Editing a nanobody against a Comamonas thioredoxin family protein

A proline stood out at this site, sitting in a target loop just after a valine and a leucine, with a helix and further loops alongside. The target was a thioredoxin family protein from Comamonas, and the binder was a nanobody.

Target sequence: MQATAETTTWYVVCLCAQWCSTCRAYAPDFLAQAGLEQVGPAERYLWVDVEAHDDLLGDWDIETFPTLLIAQGDQPVFMGVLPPQIAVLARLVQSYKNEGAAPVGVNAAVAALWQQLRPRLADAK

Starting binder: EVQLVESGGGVVQPGGSLRLSCAASGSTIIFQVMAWYRQAPGKQRELVALILRGGRKISADSVKGRFTISRVNAKDTVYLQMNSLRPEDTALYYCYMLGIRRGKRLEYWGQGTLVTVSS

This is the structural model for those sequences.
Amino acid sequence: MQATAETTTWYVVCLCAQWCSTCRAYAPDFLAQAGLEQVGPAERYLWVDVEAHDDLLGDWDIETFPTLLIAQGDQPVFMGVLPPQIAVLARLVQSYKNEGAAPVGVNAAVAALWQQLRPRLADAK
Amino acid sequence: EVQLVESGGGVVQPGGSLRLSCAASGSTIIFQVMAWYRQAPGKQRELVALILRGGRKISADSVKGRFTISRVNAKDTVYLQMNSLRPEDTALYYCYMLGIRRGKRLEYWGQGTLVTVSS
């Protein structure tokens, strides 16, 4: 019981800005996926408006939107861009869950960001 | 200018195999997300297989275990190995590249190569 729900929980984070048309087009599918995953402890899909977290994300150089961050507990495994279909994201998440969670394309800065960001999202509302 | 040119399509019998190729010019592929999509008549274009910048691969459930995406960065070429082909795999297959340039998402599509699976 030593591993808690936090160590087995997958976070799927979409970093976006309201002025971004790609984000606005993506949001309905992402939020529908988030609704499907809310029943169990396995996955949390979290939409993050970067301007709502300007004190943390304002200095972060997010190159483009949407940018996806996928993490298992406190360990990010992916940060980057994907084709804009939600089925692509869902399949990528399943790939990480089925094949292990070794970090790829994640550096110390991304890990530090996630450490600061996750508590805001886990405690929100 | 970036171009993606597919080849290797054709007519095969059920159970057969094909290998599609996608040659990229005007950009190296080593740092790009590469994928294959397909579109059957009267249907929406759908993902078949994708390979991330770090080499992680995903595929659609309908082709999992039968199709494998790969890349040879020295040739700027992406492949789709298609085994155990079925009539429902009949479609126009498109190569896709997603990159970022100067903060902008850039998507590139090939012209497509036709795969027909029929007896």
């Amino acid at each position: 019981m030593q591993a808690t729900a936090e160590t087995t929980t997958w976070y799927v984070v979409c970093l976006c800005a309201q002025w971004c048309s790609t984000c606005r087009a993506y949001a309905p599918d992402f939020l529908a996926q988030a609704g499907l995953e809310q029943v169990g402890p396995a996955e949390r899909y979290l939409w993050v408006d970067v301007e709502a977290h300007d004190d943390l994300l304002g200095d972060w150089d997010i190159e483009t939107f949407p940018t996806l961050l996928i993490a298992q507990g406190d360990q990010p495994v992916f940060m980057g861009v994907l084709p804009p279909q939600i089925a692509v994201l869902a399949r990528l998440v399943q790939s990480y869950k089925n094949e292990g969670a070794a970090p790829v394309g994640v550096n110390a800065a991304v890990a530090a960001l996630w450490q600061q960001l996750r508590p805001r999202l886990a405690d929100a509302k | 200018e970036v171009q993606l040119v597919e080849s290797g399509g054709g007519v095969v019998q059920p159970g057969g195999s094909l290998r599609l190729s996608c040659a990229a010019s005007g950009s190296t592929i080593i740092f790009q997300v590469m994928a294959w999509y397909r579109q059957a008549p009267g249907k929406q274009r759908e993902l078949v297989a994708l390979i991330l910048r770090g080499g992680r691969k995903i595929s659609a459930d309908s082709v999992k275990g039968r199709f494998t995406i790969s890349r040879v960065n020295a040739k700027d070429t992406v492949y789709l190995q298609m085994n155990s082909l079925r009539p429902e795999d009949t479609a126009l297959y498109y190569c896709y590249m997603l990159g970022i340039r100067r903060g902008k998402r850039l998507e590139y599509w090939g012209q497509g190569t036709l795969v027909t699976v029929s007896s």

Every structure and binding outcome here came from computer prediction, and none was measured. Numbering runs sequentially along each chain, with no antibody scheme.

At the start, the binder's Leu50, Tyr96 and Leu98 rested against that proline, the target's Pro83. The binder's CDR2 reached the helix carrying Arg91 and Leu92, while CDR3 lay along Thr64 and Val81. Each design was made from the best one so far, the incumbent, and compared with it.

Design 1. With leucine 50 to histidine and isoleucine 100 to leucine, the prediction was a loss in affinity. Leu50 in CDR2 had rested on the target's Pro83, and Ile100 in CDR3 against its Glu63, Thr64 and Val81. Histidine added polarity and leucine moved a branch point, so either could have spoiled a fit. No reliable pose emerged to tell which, and the starting binder stayed.

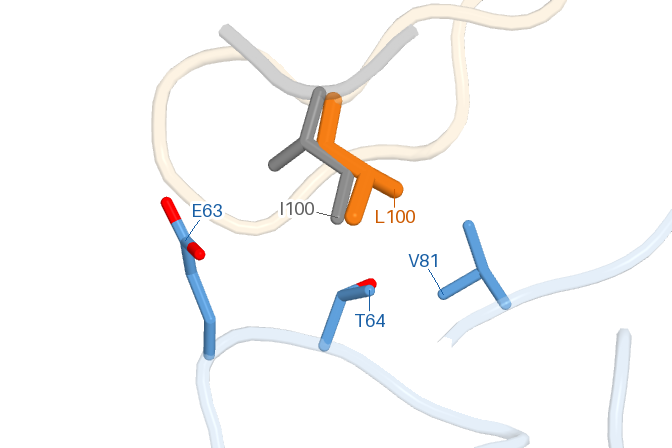
Isoleucine 100 to leucine, overlaid on the earlier pose by target Glu63, Thr64 and Val81, with the old side chain gray, the new orange and the target blue. In every panel, a dashed line is a polar contact in that particular model; the text goes by what most predictions agree on, which may be fewer bonds.

Design 2. After isoleucine 100 to tyrosine, the binder was predicted to hold the target more loosely than the incumbent. The complex could not be placed with confidence. A large aromatic ring may have been too much for the spot by the target's Thr64 and Val81, and the edit was dropped.

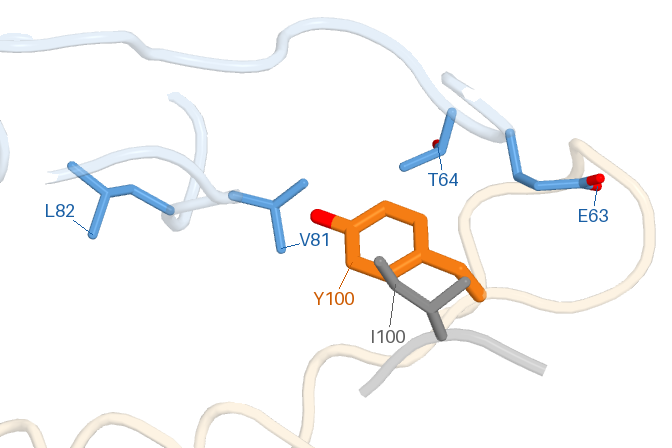
Isoleucine 100 to tyrosine, with target Glu63, Thr64, Val81 and Leu82.

Design 3. Edited by arginine 56 to lysine and tyrosine 96 to leucine, the binder was expected to bind less strongly. Arg56 in CDR2 had hydrogen-bonded to the target's Ser95 and lain against its Leu92 and Tyr96. The binder's own Tyr96, in CDR3, had covered Pro83. Lysine offers fewer hydrogen-bond donors and leucine has no ring, but without a dependable pose the cause stayed open. Neither edit was kept.

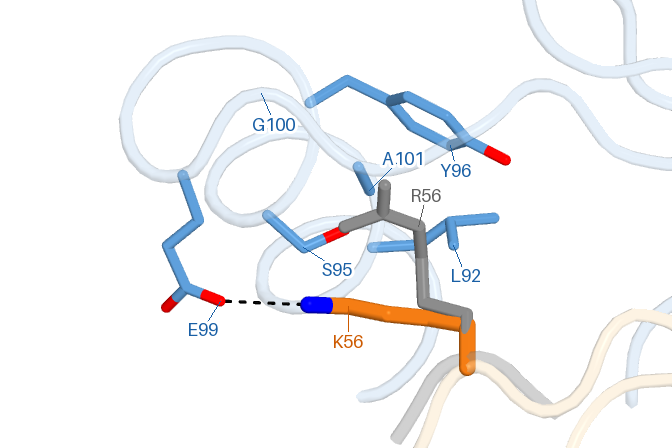
Arginine 56 to lysine, with target Leu92, Ser95, Tyr96 and Glu99.

Design 4. The binder bearing serine 59 to leucine and tyrosine 96 to leucine was predicted to stick worse than the incumbent, which stayed. Ser59 in CDR2 had only grazed the target's Arg91, and the new pose was uncertain. Aromatic rings stack well on proline, so losing the ring over Pro83 was a plausible cost, though the added bulk at 59 could also have mattered.

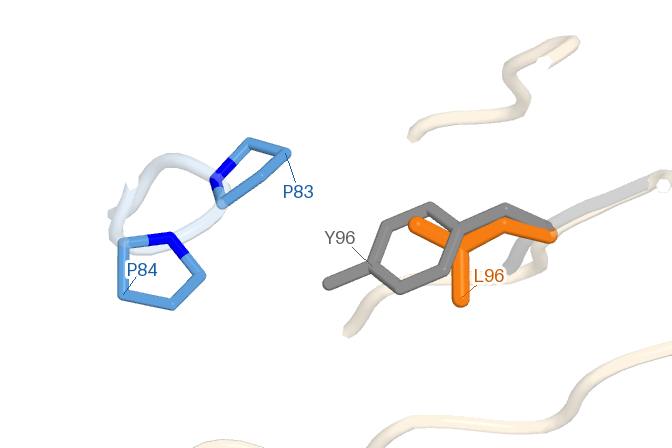
Tyrosine 96 to leucine, overlaid on the earlier pose by target Pro83 and Pro84.

Design 5. When tyrosine 96 to phenylalanine and glutamate 107 to isoleucine were made, modelled binding was worse. Glu107 in CDR3 had just brushed the target's Pro84. Phenylalanine preserved the ring that had met Pro83, so a ring alone did not rescue this pair. With no trustworthy pose, the missing hydroxyl and the missing charge could not be told apart, and both edits were discarded.

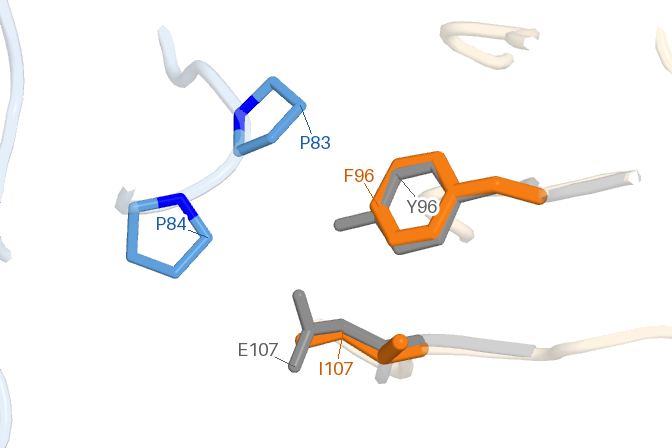
Tyrosine 96 to phenylalanine and glutamate 107 to isoleucine, overlaid on the earlier pose by target Pro83 and Pro84.

Design 6. Given leucine 50 to histidine and glycine 54 to alanine, predicted binding dropped, and the incumbent stood. Gly54 in CDR2 had been at the fringe of the target's Val104, and the model settled on no clear arrangement. Both designs with His50 had now lost, suggesting that Pro83 preferred a nonpolar neighbour, although alanine could also have strained the loop.

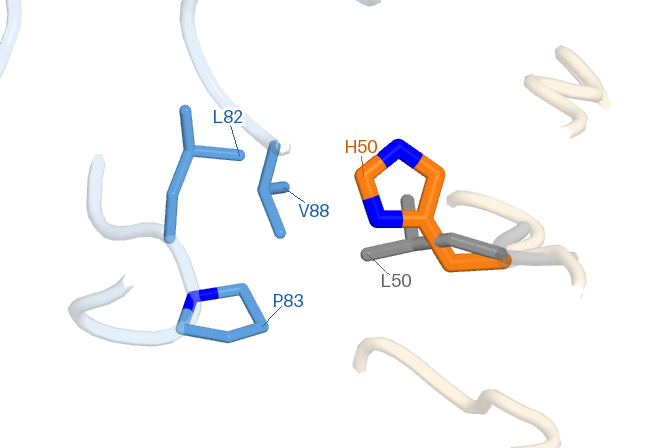
Leucine 50 to histidine, overlaid on the earlier pose by target Leu82, Pro83 and Val88.

Design 7. Arginine 105 to lysine gave a predicted loss in affinity and was not kept. Arg105 in CDR3 had lain on the target's Thr64 and hydrogen-bonded to the backbone of Leu82. The variant had no reliable pose. Since the charge was unchanged, arginine's flat guanidinium group probably supplied something that lysine's amine could not.

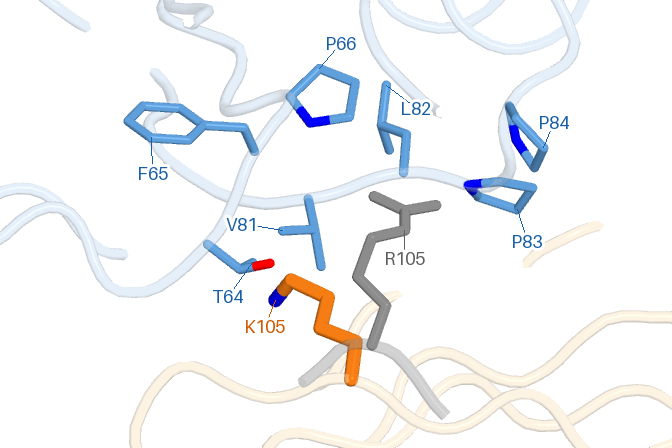
Arginine 105 to lysine, overlaid on the earlier pose by target Thr64, Pro66 and Leu82.

Design 8. After valine 33 to isoleucine and arginine 56 to methionine, the binder was predicted to hold on far more tightly, and it became the incumbent. In CDR1, Val33 had only skimmed the target's Val81 and Pro83, whereas the longer Ile33 packed against Pro83. Met56 gave up the hydrogen bonds to Ser95, kept the target's Leu92 and Tyr96, and added Ala101 and Val104, a nonpolar patch that plausibly suited a flexible, uncharged side chain. Elsewhere, the binder's Lys64 formed a salt bridge with Glu99 and its Glu107 settled on Pro84, while its Leu52 left Leu92. The credit could not be divided between the edits.

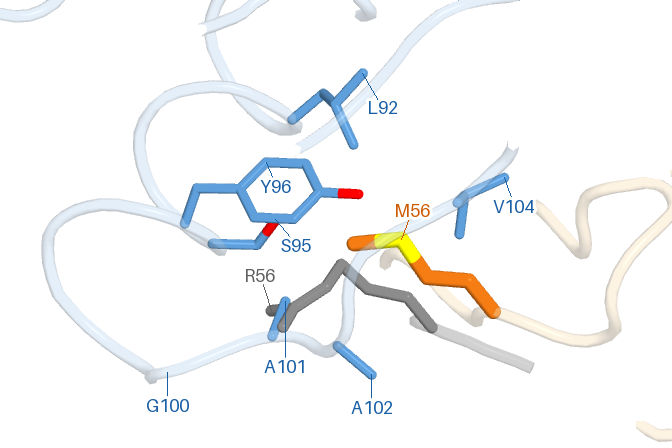
Arginine 56 to methionine, with target Leu92, Ser95, Tyr96, Ala101 and Val104.

Design 9. Edited by isoleucine 29 to leucine and lysine 104 to aspartate, the binder was expected to bind more strongly, and both edits were carried forward. Position 29 in CDR1 had no lasting target contact before or after, and position 104 in CDR3 went from none to a light touch on the target's Thr64. The binder's Ile33 spread onto Val81 and Leu82, while its Leu98 eased off Pro83. The edited residues' contacts did not explain the gain, which may have come from a shift in the loops.

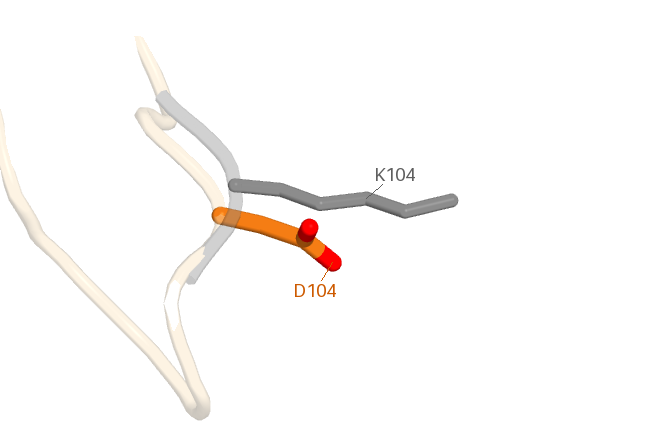
Lysine 104 to aspartate, with no target residue near enough to be drawn.

Design 10. The binder bearing isoleucine 100 to valine was predicted to stick worse than the incumbent. Valine still met the target's Thr64 and Val81 but no longer reached Glu63. One carbon less apparently left the spot underfilled, so Ile100 stayed.

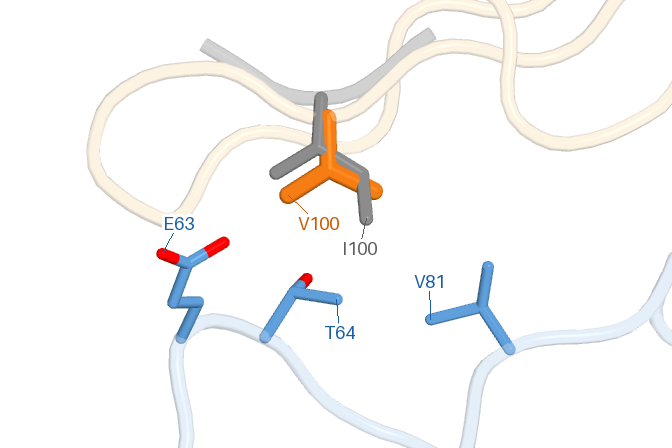
Isoleucine 100 to valine, with target Glu63, Thr64 and Val81.

Design 11. When leucine 98 to valine and arginine 105 to asparagine were made, modelled binding was far worse, and both were dropped. Leu98 had by then only lightly touched the target's Val81, Leu82 and Pro83. Arg105 had packed against Thr64 and Pro66 and hydrogen-bonded to the backbones of Pro66 and Leu82. Asparagine was probably too short to do the same, but the pose was uncertain and valine may have contributed.

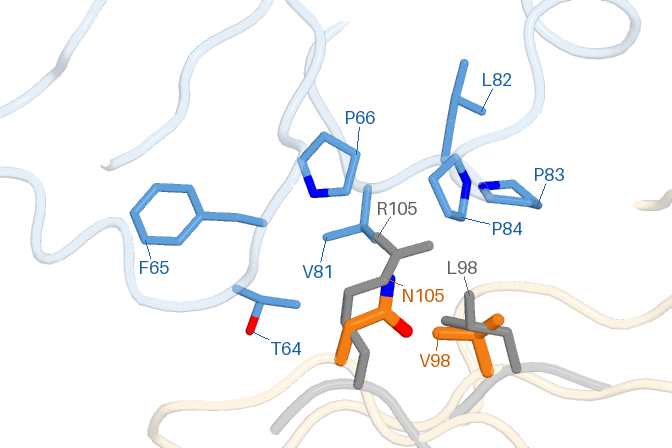
Arginine 105 to asparagine and leucine 98 to valine, with target Thr64, Pro66, Val81, Leu82 and Pro83.

Design 12. Given leucine 52 to isoleucine and tyrosine 96 to glycine, predicted binding dropped steeply, leaving the incumbent in place. Leu52 in CDR2 had rested on the target's Val104, and the binder's Tyr96 on Pro83. Glycine removed that side chain altogether and may have destabilised the base of CDR3. No dependable pose was found, and isoleucine's share remained unknown.

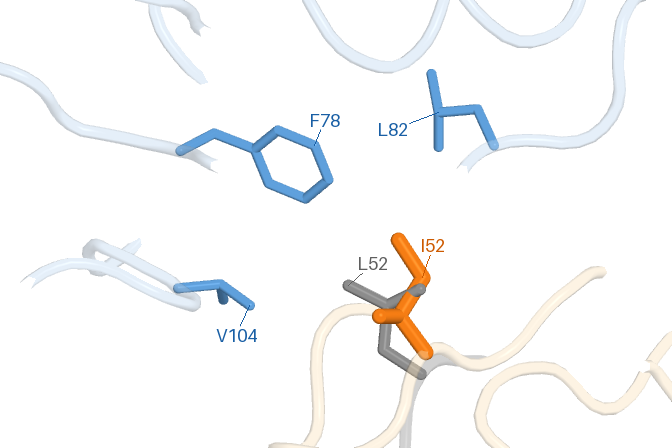
Leucine 52 to isoleucine, with target Phe78, Leu82 and Val104.

Design 13. Isoleucine 100 to asparagine gave a large predicted loss in affinity and was discarded. The model could not place the complex confidently. A polar amide presumably made a poor substitute against the target's Val81 and the methyl group of Thr64. Together with the tyrosine and valine results, this suggested that both size and nonpolar character mattered here.

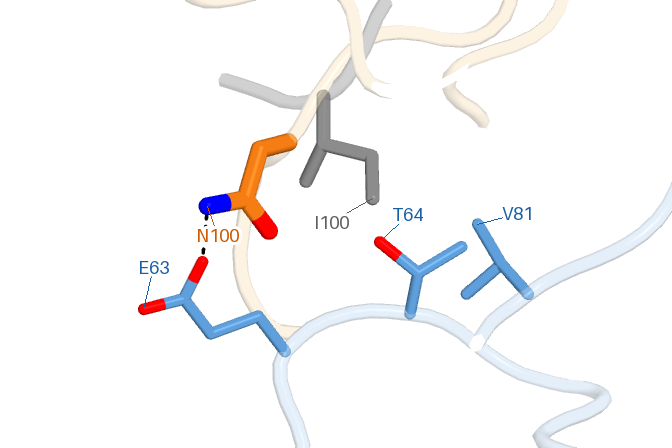
Asparagine in place of isoleucine 100, with target Glu63, Thr64 and Val81.

Design 14. After leucine 52 to serine and arginine 105 to lysine, the binder was predicted to hold on far more loosely, and neither edit survived. Ser52 lost the target's Val104 and found nothing steady in its place. Lys105 kept the backbone hydrogen bonds and the packing on Pro66 but lost Thr64. The binder's Ile33 also left Val81 and Leu82, its Met56 left the target's Tyr96, and its Asp61 came near the like-charged Glu99. Lysine had already lost on its own, and the small, polar serine probably weakened the packing further.

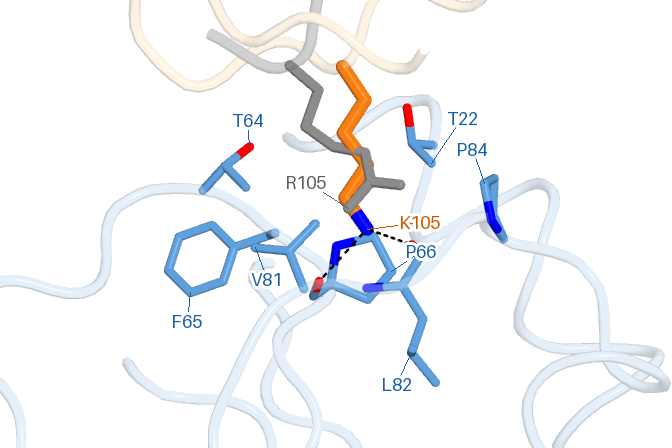
Arginine 105 to lysine, with target Thr64, Pro66 and Leu82.

Design 15. Edited by leucine 52 to phenylalanine, the binder was expected to bind more strongly, and it became the incumbent. Where leucine had met only the target's Val104, the ring also reached Phe78, Leu82 and Leu92. It seemed to fill a hydrophobic hollow between strand, loops and helix. The gain came even though the binder's Asp61 approached Glu99, while its Met56 traded Leu92 for Ala101.

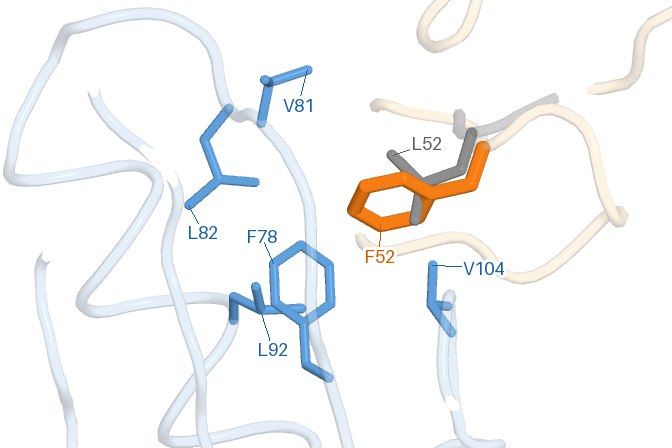
Leucine 52 to phenylalanine, with target Phe78, Leu82, Leu92 and Val104.

Design 16. The binder bearing phenylalanine 52 to leucine and methionine 56 to arginine was predicted to stick worse than the incumbent, which stayed. Leu52 retained only the target's Phe78. Arg56 kept the target's Tyr96, hydrogen-bonded to Ser95 and the Gly100 backbone, and formed a salt bridge with Glu99, but lost Ala101, Ala102 and Val104. Elsewhere, the binder's Gln32 and Leu98 gained packing and like-charge pairings eased, while its Leu47 left Val88. The new polar contacts apparently did not repay the lost hydrophobic ones, though undoing Phe52 alone could have explained the decline.

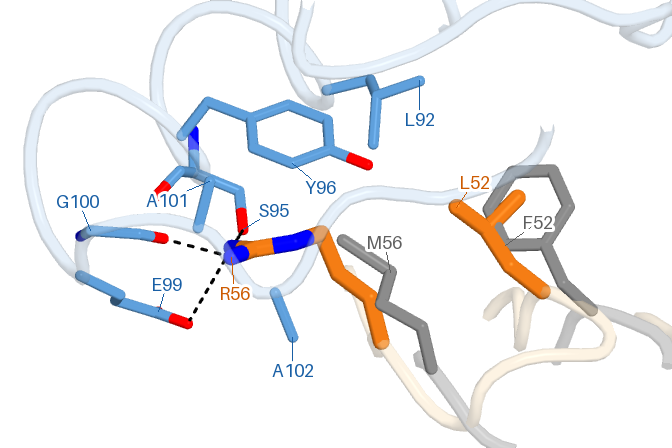
Methionine 56 to arginine and phenylalanine 52 to leucine, with target Leu92, Ser95, Tyr96, Glu99 and Ala101.

The best overall was design 15, which carried Leu29, Ile33, Phe52, Met56 and Asp104. It had a confidently modelled interface and was predicted to bind far better than the starting binder.

Final binder: EVQLVESGGGVVQPGGSLRLSCAASGSTLIFQIMAWYRQAPGKQRELVALIFRGGMKISADSVKGRFTISRVNAKDTVYLQMNSLRPEDTALYYCYMLGIRRGDRLEYWGQGTLVTVSS

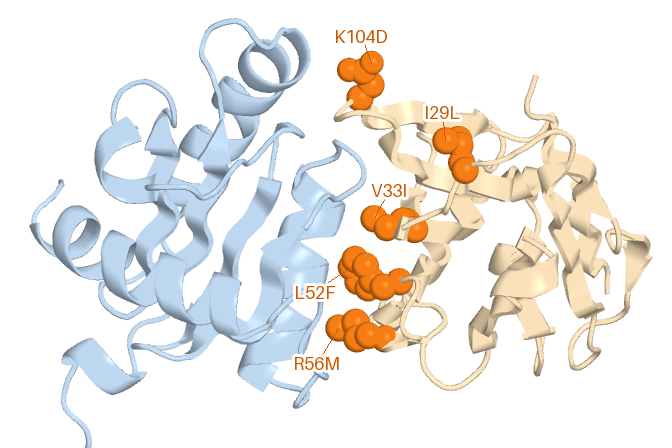
The final complex, with the target pale blue, the binder pale orange and the side chains that differ from the start as orange spheres.

For this target, the predictions favored broad nonpolar packing. The clearest gain came from the binder's aromatic Phe52 among the target's Phe78, Leu82, Leu92 and Val104. Ile33 over Val81 to Pro83 and Met56 against Tyr96, Ala101, Ala102 and Val104 were favored as a pair. In CDR3, the predictions preferred isoleucine at 100 against Thr64 and Val81, and arginine at 105 for packing on Thr64 and hydrogen bonding to the Leu82 backbone.

The binder's Leu50 and Tyr96 on Pro83 looked worth keeping, though they were only ever edited alongside other positions. Untested support came from its Tyr37, Leu47 and Ile58, against the target's Gln85, Val88 and Arg91 to Leu92 respectively. The predictions argued against a bulky, shorter or polar residue at 100 and lysine at 105, and less certainly against histidine at 50, serine at 52, or trading hydrophobic coverage for extra hydrogen bonds.